# A nanobody interface with a UBX domain-containing protein

The target is a UBX domain-containing protein from Mesangiospermae.

Target sequence: MQKASVLIRFPTGERKERRFNSSTTITSLYDYVDSLDCLKAEKYSLVSNFPRVTYGPEKHSQTLEEAGLHPQASLFIEIEQ

Starting nanobody, numbered sequentially along the chain: QVQLVESGGGLVQAGGSLRLSCGASGTLFRNTDMGWYRQASGKQRELVASISSGGRTYYADSVKGRFTISRDNAKNTVYLQMNSLKPEDTAVYYCKALVFERRGAERYWGQGTQVTVSS

Here is the predicted structure of the unmutated complex.
Amino acid sequence: MQKASVLIRFPTGERKERRFNSSTTITSLYDYVDSLDCLKAEKYSLVSNFPRVTYGPEKHSQTLEEAGLHPQASLFIEIEQ
Amino acid sequence: QVQLVESGGGLVQAGGSLRLSCGASGTLFRNTDMGWYRQASGKQRELVASISSGGRTYYADSVKGRFTISRDNAKNTVYLQMNSLKPEDTAVYYCKALVFERRGAERYWGQGTQVTVSS
């Protein structure tokens, strides 16, 4: 029932915002980014700024609510090498 | 590295069913999130269904109630059961593996399998 507005900032400077159920997972954010086909890198991370959090191996199954990304969140894409 | 092989696509009449399979190698499947995407000619790729390593599923609204994603960790395989197919479901279907390693997520794509639904 609860929603989260998630703003994702791409390395190109482009911003995409979408509402998600707070019960969805961090993986769903990656799935969303992957559907946009505007990021060509094979490896990347979703990152928040304050506090700095990288949403990787230990966090990907957390819900947005559990991760504190509710009711609003701003994430960045960092390209990995 | 990770290799994904899709199968099960083909031509089917509207109202029919198909089951897609995606076999994965080169990863610990229990720690890999899997998804099915599709891309119709001239359109943007869209997420159809996904299933986490823990079994949590997601479906696009356009397929809810008609498609079912499942996984068999012992066989390193994910399935998409597609029922009540419509011409609008015609697309190339791609399997994706999302592997979380050290610092990020790495995406692996299969080659795609064509699904064509005739009226």

All structures and binding effects described here are computational predictions, with no experimental measurement behind them.

## Side chains of CDR3 and CDR2

The first step introduces L98P into the binder's CDR3, and the variant is predicted to behave as a compromised binder. Neither it nor its parent, the starting design, can be placed on the target with confidence, so no contact explains the loss. Proline removes a backbone hydrogen-bond donor and may distort the loop.

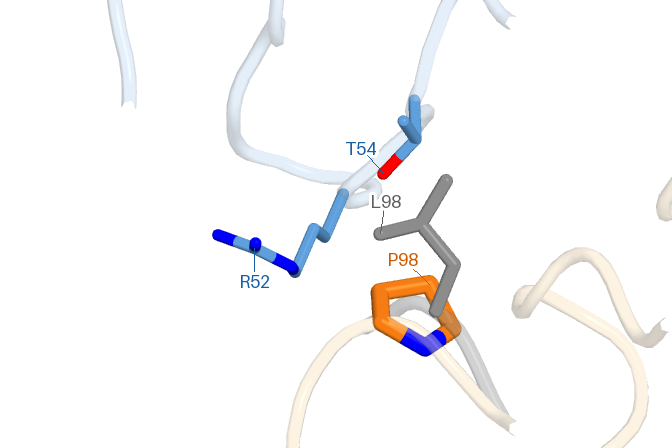
L98P near target R52 and T54, with the parent overlaid on the variant's pose, the old side chain gray, the new one orange and target residues blue. These views use one predicted model apiece and draw its polar contacts as dashes; the description keeps to bonds found in a majority of the models.

Following E106Y, also in CDR3, the modelled complex shows impaired binding. A carboxylate gives way to a bulky aromatic ring, but the binder's orientation remains too uncertain to tell whether charge or size matters. E106 is retained.

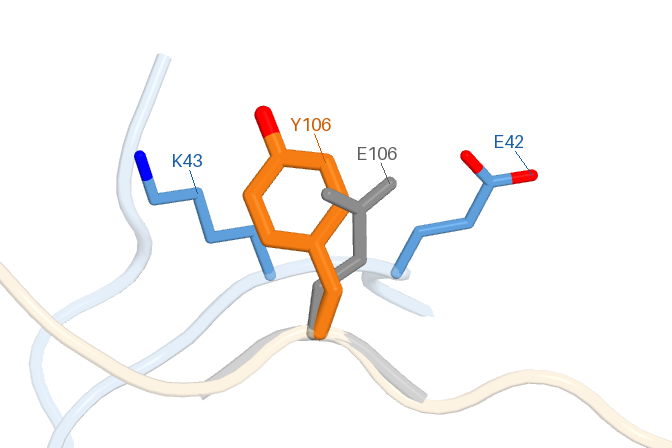
E106Y on the binder beside target E42 and K43.

With K96Y at the base of CDR3, predicted binding is down relative to the parent. Neither design has a reliable pose, although the result could reflect a need for positive charge at this position. The mutation is dropped.

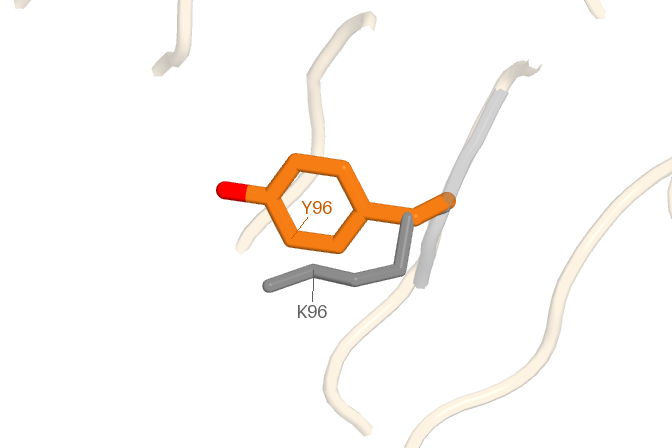
K96Y with the parent overlaid on the variant's pose and no target residue near enough to draw.

The A105E substitution in CDR3 reduces predicted affinity for the target. It puts a longer, charged side chain where a methyl group stood. With no dependable contacts to compare, the cause stays open, and alanine is kept.

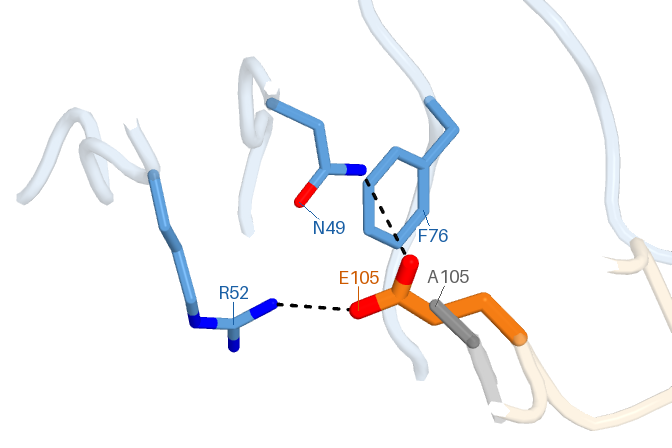
A105E near target N49, R52 and F76, with the parent superposed on the variant's pose.

The computed outcome of S50Q, in CDR2, is a loss of binding. Glutamine preserves polarity but extends well beyond serine, so space may be limiting, though the docking is too uncertain to confirm this. The parent is unchanged.

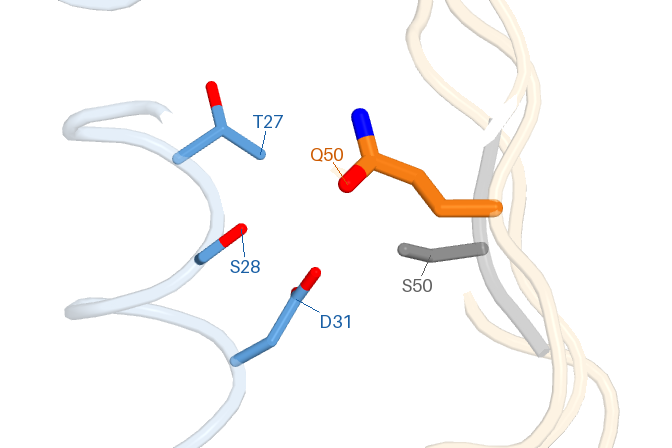
S50Q on the binder with target T27, S28 and D31.

Swapping in L98Y, E101Q and A105P together is expected to leave the nanobody a weaker binder. CDR3 gains an aromatic ring, loses a negative charge and acquires a backbone constraint in one step. No clear binding mode emerges, the effects cannot be separated, and all three mutations are discarded.

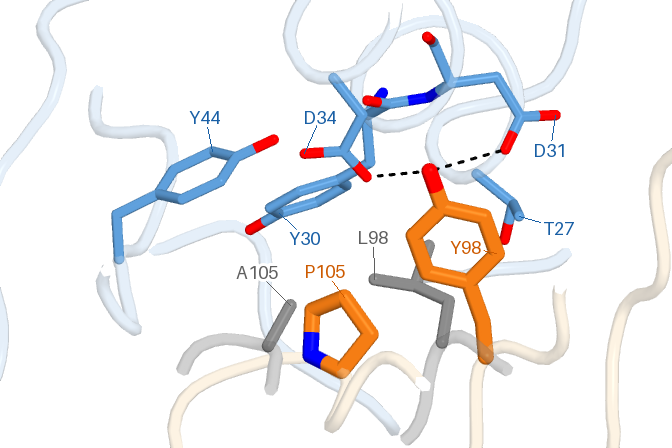
L98Y and A105P with target T27, Y30, D31, D34 and Y44.

Variant F100Y, altered in CDR3, behaves in the predictions as a poorer binder. The only addition is a hydroxyl on the ring, which may be unwelcome if the position prefers a nonpolar group. There are no trustworthy contacts to test that idea, and F100 stays.

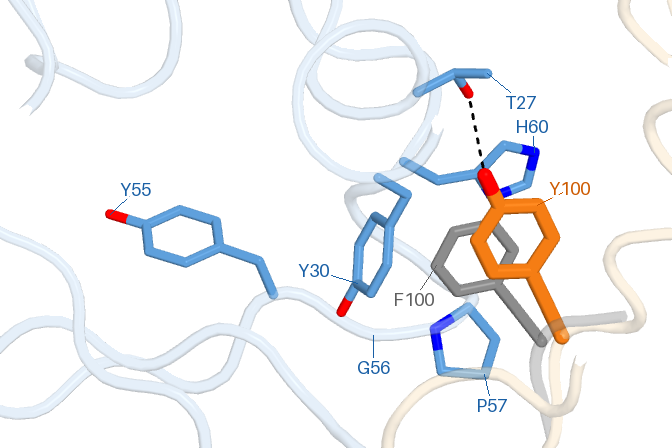
F100Y among target T27, Y30, Y55, G56, P57 and H60.

Following R103S, A105G and R107K, the complex shows weaker computed binding. CDR3 loses both of these guanidinium groups and probably becomes more flexible. Its placement is still unresolved, so the loss cannot be traced to any one mutation, and none is kept.

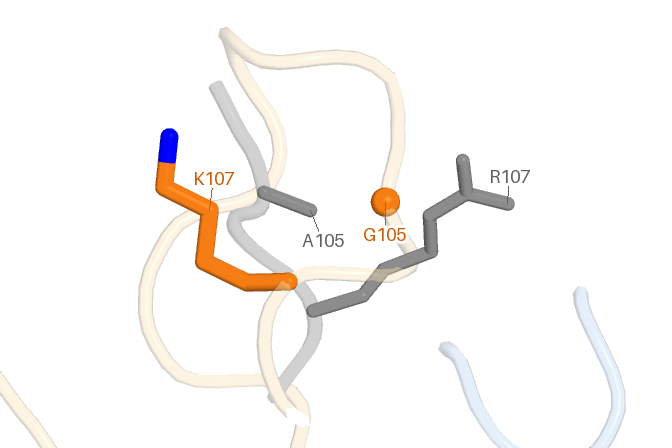
R107K and A105G, with the parent overlaid on the variant's pose and no target residue within drawing range.

With S50H and R56S in CDR2 and R107N in CDR3, predicted binding falls below that of the parent. Two arginines become shorter, neutral residues while a serine becomes a ring. The models offer no reliable interface to explain the result, and the starting design remains the parent.

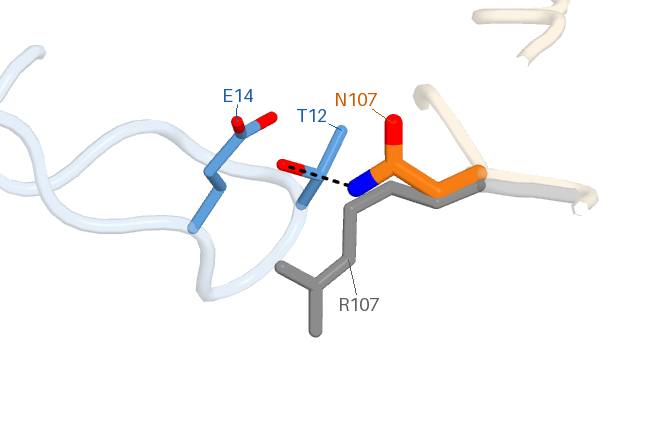
R107N near target T12 and E14, with the parent superposed on the variant's pose.

The F100R substitution lowers modelled affinity for the target and is set aside. A flexible cation replaces the CDR3 phenyl ring. Together with F100Y, this suggests a preference for a nonpolar side chain, although the pose is again uncertain.

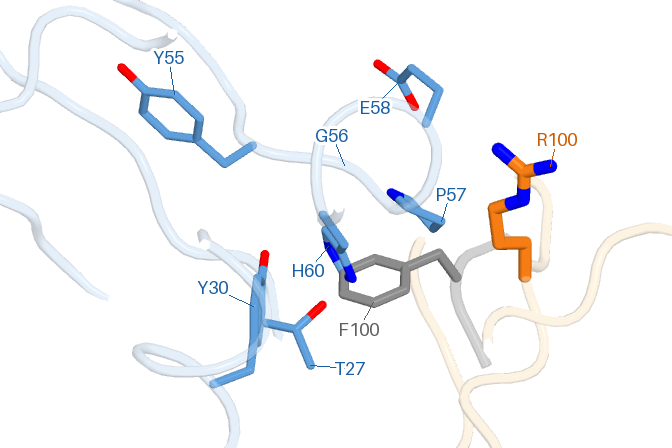
F100R with target T27, Y30, P57, E58 and H60 among the surrounding residues.

## Central CDR3 and CDR1

The predicted outcome of G104F, in CDR3, is a gain in binding. Whereas the parent has no well-defined position on the target, the variant does, with F104 lying against target K43, Y44, E78, I79 and E80. These residues belong mostly to strands, and although several are charged, their aliphatic portions can join the tyrosine and isoleucine in supporting a ring. Phenylalanine plausibly supplies an anchor that glycine cannot, and replacing glycine may also steady the loop. This variant becomes the parent.

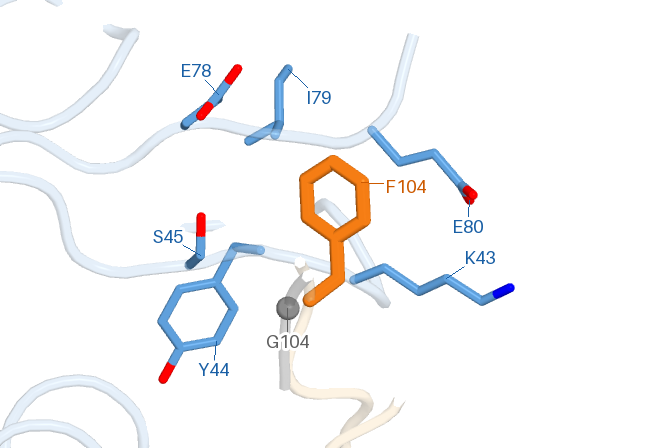
G104F with target K43, Y44, S45, E78, I79 and E80.

Swapping in D33N in CDR1, along with E101T and R102M in CDR3, is expected to make the nanobody a much stronger binder. The contacts do not account for so large a gain. Binder D33 hydrogen-bonds to target T27 and H60 and rests against T27, whereas N33 keeps only the packing. Binder positions 101 and 102 merely graze target P57, both before and after.

One possibility is that removing two carboxylates, at the cost of one arginine, eases the approach to a target surface rich in acidic residues. No mutation can be credited individually, and all three are carried forward.

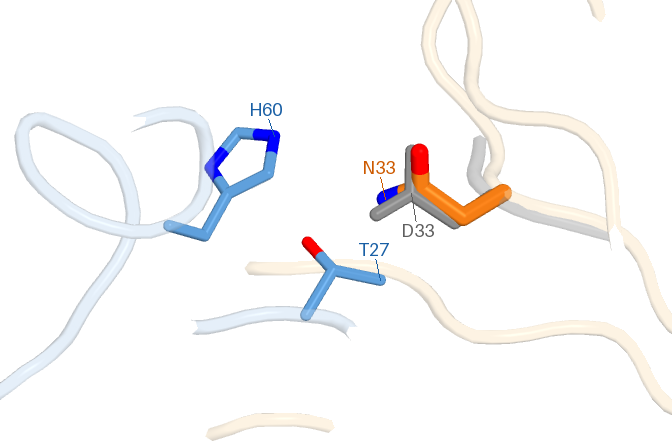
D33N on the binder beside target T27 and H60.

## Positions facing the target helix

Variant K96R, at the base of CDR3, is predicted to behave as a greatly improved binder. Lysine already forms salt bridges with D31 and D34 on the target helix and packs against D34. Arginine keeps the same partners, while binder N33 loses its contact with target T27.

Since no new partner appears, the gain may lie in geometry. The longer arginine ends in a planar group with several hydrogen-bond donors, which could span two carboxylates more effectively than lysine's single amine. A need for positive charge here would also fit the earlier K96Y result. R96 joins the parent.

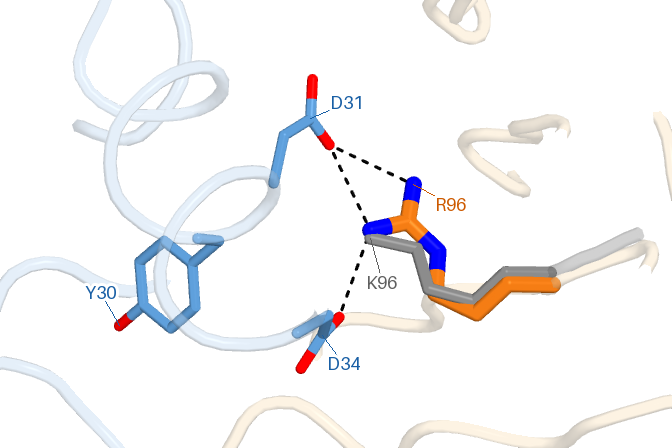
K96R with target Y30, D31 and D34.

Following S50N in CDR2, the modelled complex shows severely impaired binding. Serine hydrogen-bonds to target D31, whereas asparagine loses that bond and only brushes target D34 and S35. The disturbance spreads: binder Y37 loses its hydrogen bond to the backbone of target D31, and binder R56 loses both its bond to the backbone of target S23 and its packing against T25.

Even a modestly larger side chain thus appears to shift the nanobody on the helix. A tight space suited to serine would explain the loss with S50Q as well. S50 is retained.

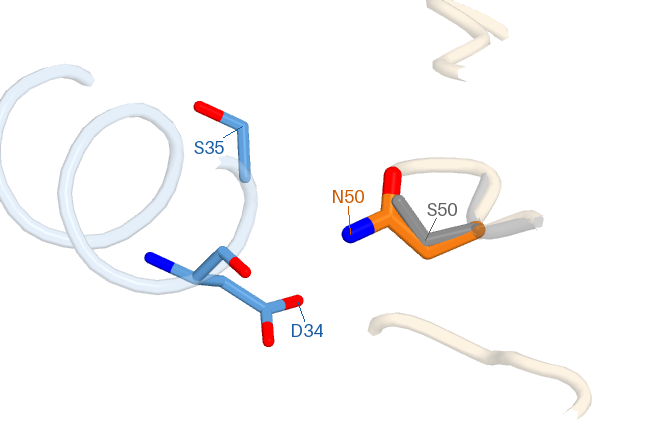
S50N near target D34 and S35, with the parent overlaid on the variant's pose.

## Contacts extending to the target's strands and loops

With F104A in CDR3, predicted binding is down against the parent. Alanine still touches target K43, Y44 and E80 but no longer reaches E78 or I79. Binder R107 also rearranges, giving up hydrogen bonds to the backbone of target L39 and A41 while gaining one to the backbone of E42 and packing against D34. Binder N33 regains its contact with target T27.

These new contacts evidently do not compensate. As with glycine at this position, a small residue seems to leave too much of the strand surface uncovered, and the parent keeps F104.

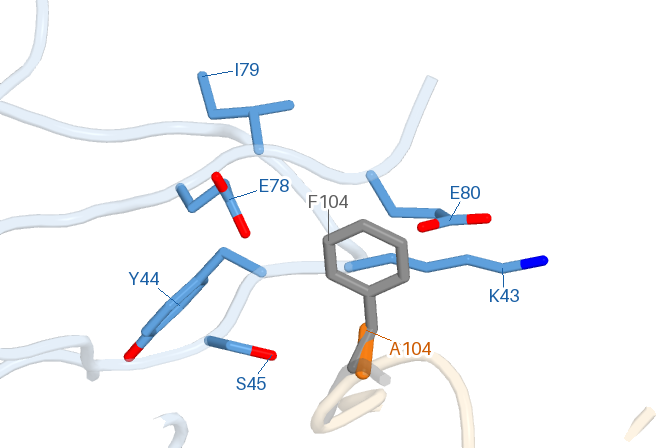
F104A with target K43, Y44, S45, E78, I79 and E80.

The M102V substitution in CDR3 is essentially neutral with respect to predicted affinity. Methionine and the shorter, branched valine both make only marginal contact with target P57, which suggests that the shape of this side chain matters little. The parent retains M102.

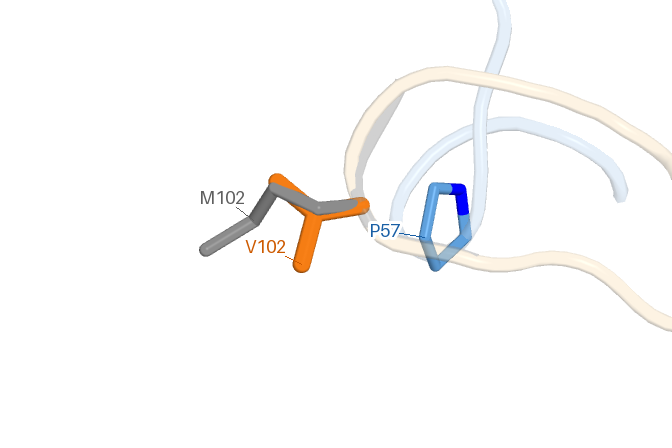
M102V on the binder beside target P57.

The computed outcome of S50I in CDR2, combined with F104Y and R107L in CDR3, is a large loss of binding, and the variant can no longer be positioned reliably. In the parent, R107 forms salt bridges with target D34 and E42, hydrogen-bonds to the backbone of L39 and A41, and packs against E42 and Y44. Its own backbone also pairs with that of target E42.

Leucine cannot supply those polar side-chain interactions, isoleucine cannot replace the bond from S50 to target D31, and tyrosine adds a hydroxyl to the ring packed on the strands. Any of these could contribute, and the set is rejected.

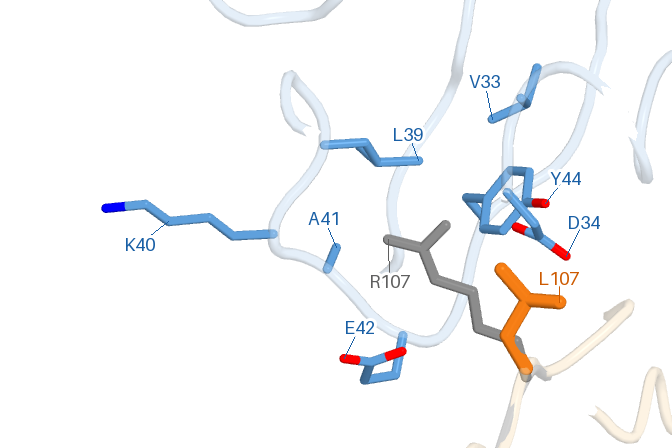
R107L amid target V33, D34, L39, A41, E42 and Y44, with the variant superposed on the parent's pose.

Swapping in R56Y in CDR2 with R96H and F104N in CDR3 is expected to leave a far weaker binder, again without a dependable pose. In the parent, R56 engages target S23 and T25, R96 pairs with target D31 and D34, and F104 covers the strand surface. Tyrosine lacks arginine's charge, histidine is shorter and mostly neutral, and asparagine offers little nonpolar area. Several attachment points may therefore weaken at once, in unknown proportions. The parent stands.

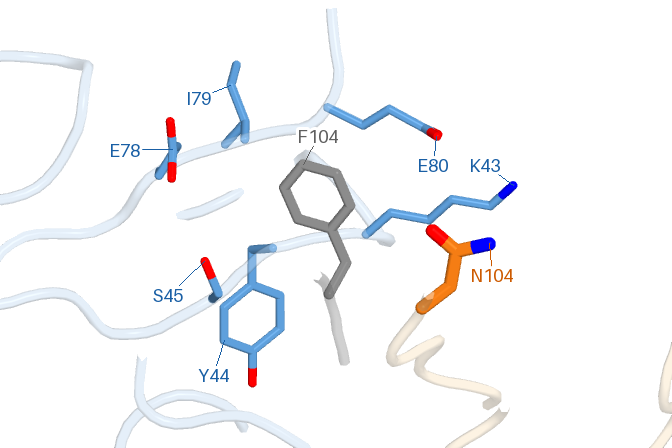
F104N near target K43, Y44, E78, I79 and E80, with the variant superposed on the parent's pose.

Variant F100Y, now made in the CDR3 of the current parent, is predicted to behave as a compromised binder. Phenylalanine lies against target Y30, G56, P57 and H60. Tyrosine keeps these contacts except for G56, while binder R107 gains packing against target L39. The hydroxyl may nudge the ring away from the target loop or be costly to bury, and a dislike of polar groups would agree with both earlier mutations here. F100 is kept.

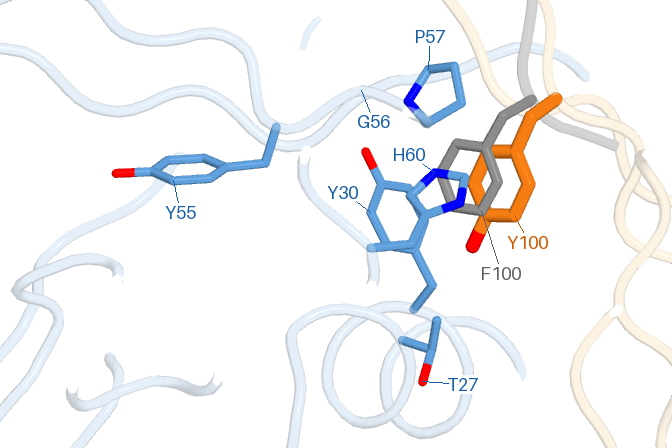
F100Y with target T27, Y30, Y55, G56, P57 and H60.

## The interface as a whole

The best design carries D33N, K96R, E101T, R102M and G104F. It is predicted to bind far better than the starting nanobody, and its interface is modelled with confidence.

Its sequence is: QVQLVESGGGLVQAGGSLRLSCGASGTLFRNTNMGWYRQASGKQRELVASISSGGRTYYADSVKGRFTISRDNAKNTVYLQMNSLKPEDTAVYYCRALVFTMRFAERYWGQGTQVTVSS

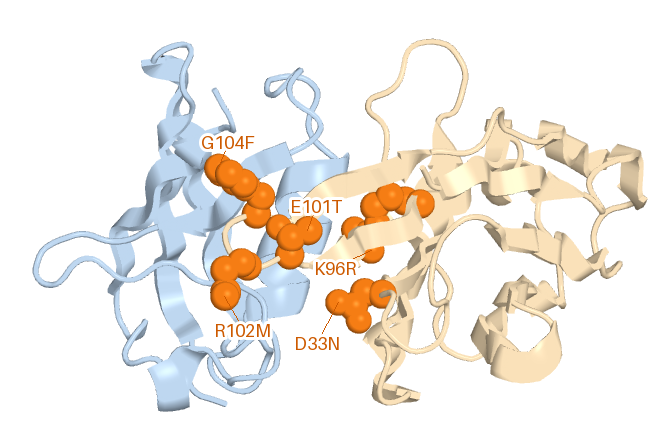
The whole final complex, with the target pale blue, the binder pale orange and side chains that differ from the start as orange spheres.

The predictions favor a binder that meets the target's acidic residues with arginines: R96 for target D31 and D34, R107 for D34, E42 and the nearby loop backbone, and R103 for E78. Only at position 96 does a single mutation isolate arginine's advantage. Around the helix, the favored arrangement has a small hydrogen-bonding serine at binder position 50 and R56 reaching target S23 and T25. The binder's framework residues Y37, R45, L47 and W109 add contacts along target D31 to L36, although none was varied.

The predictions also favor phenylalanine at two binder positions, 104 on the strand surface around target Y44 and I79, and 100 between target Y30 and the loop bearing P57. Binder L98 and A105 pack against target Y30, the A105 backbone pairs with that of target Y44, and binder E106 rests on target K43. N33, T101 and M102 are favored as a group despite little direct contact, and position 102 accepts valine about equally well. The changes to avoid, on this computed evidence, are a larger residue at 50, a polar group at 100, a small residue at 104 and, less certainly, prolines in CDR3 or removal of the interface arginines.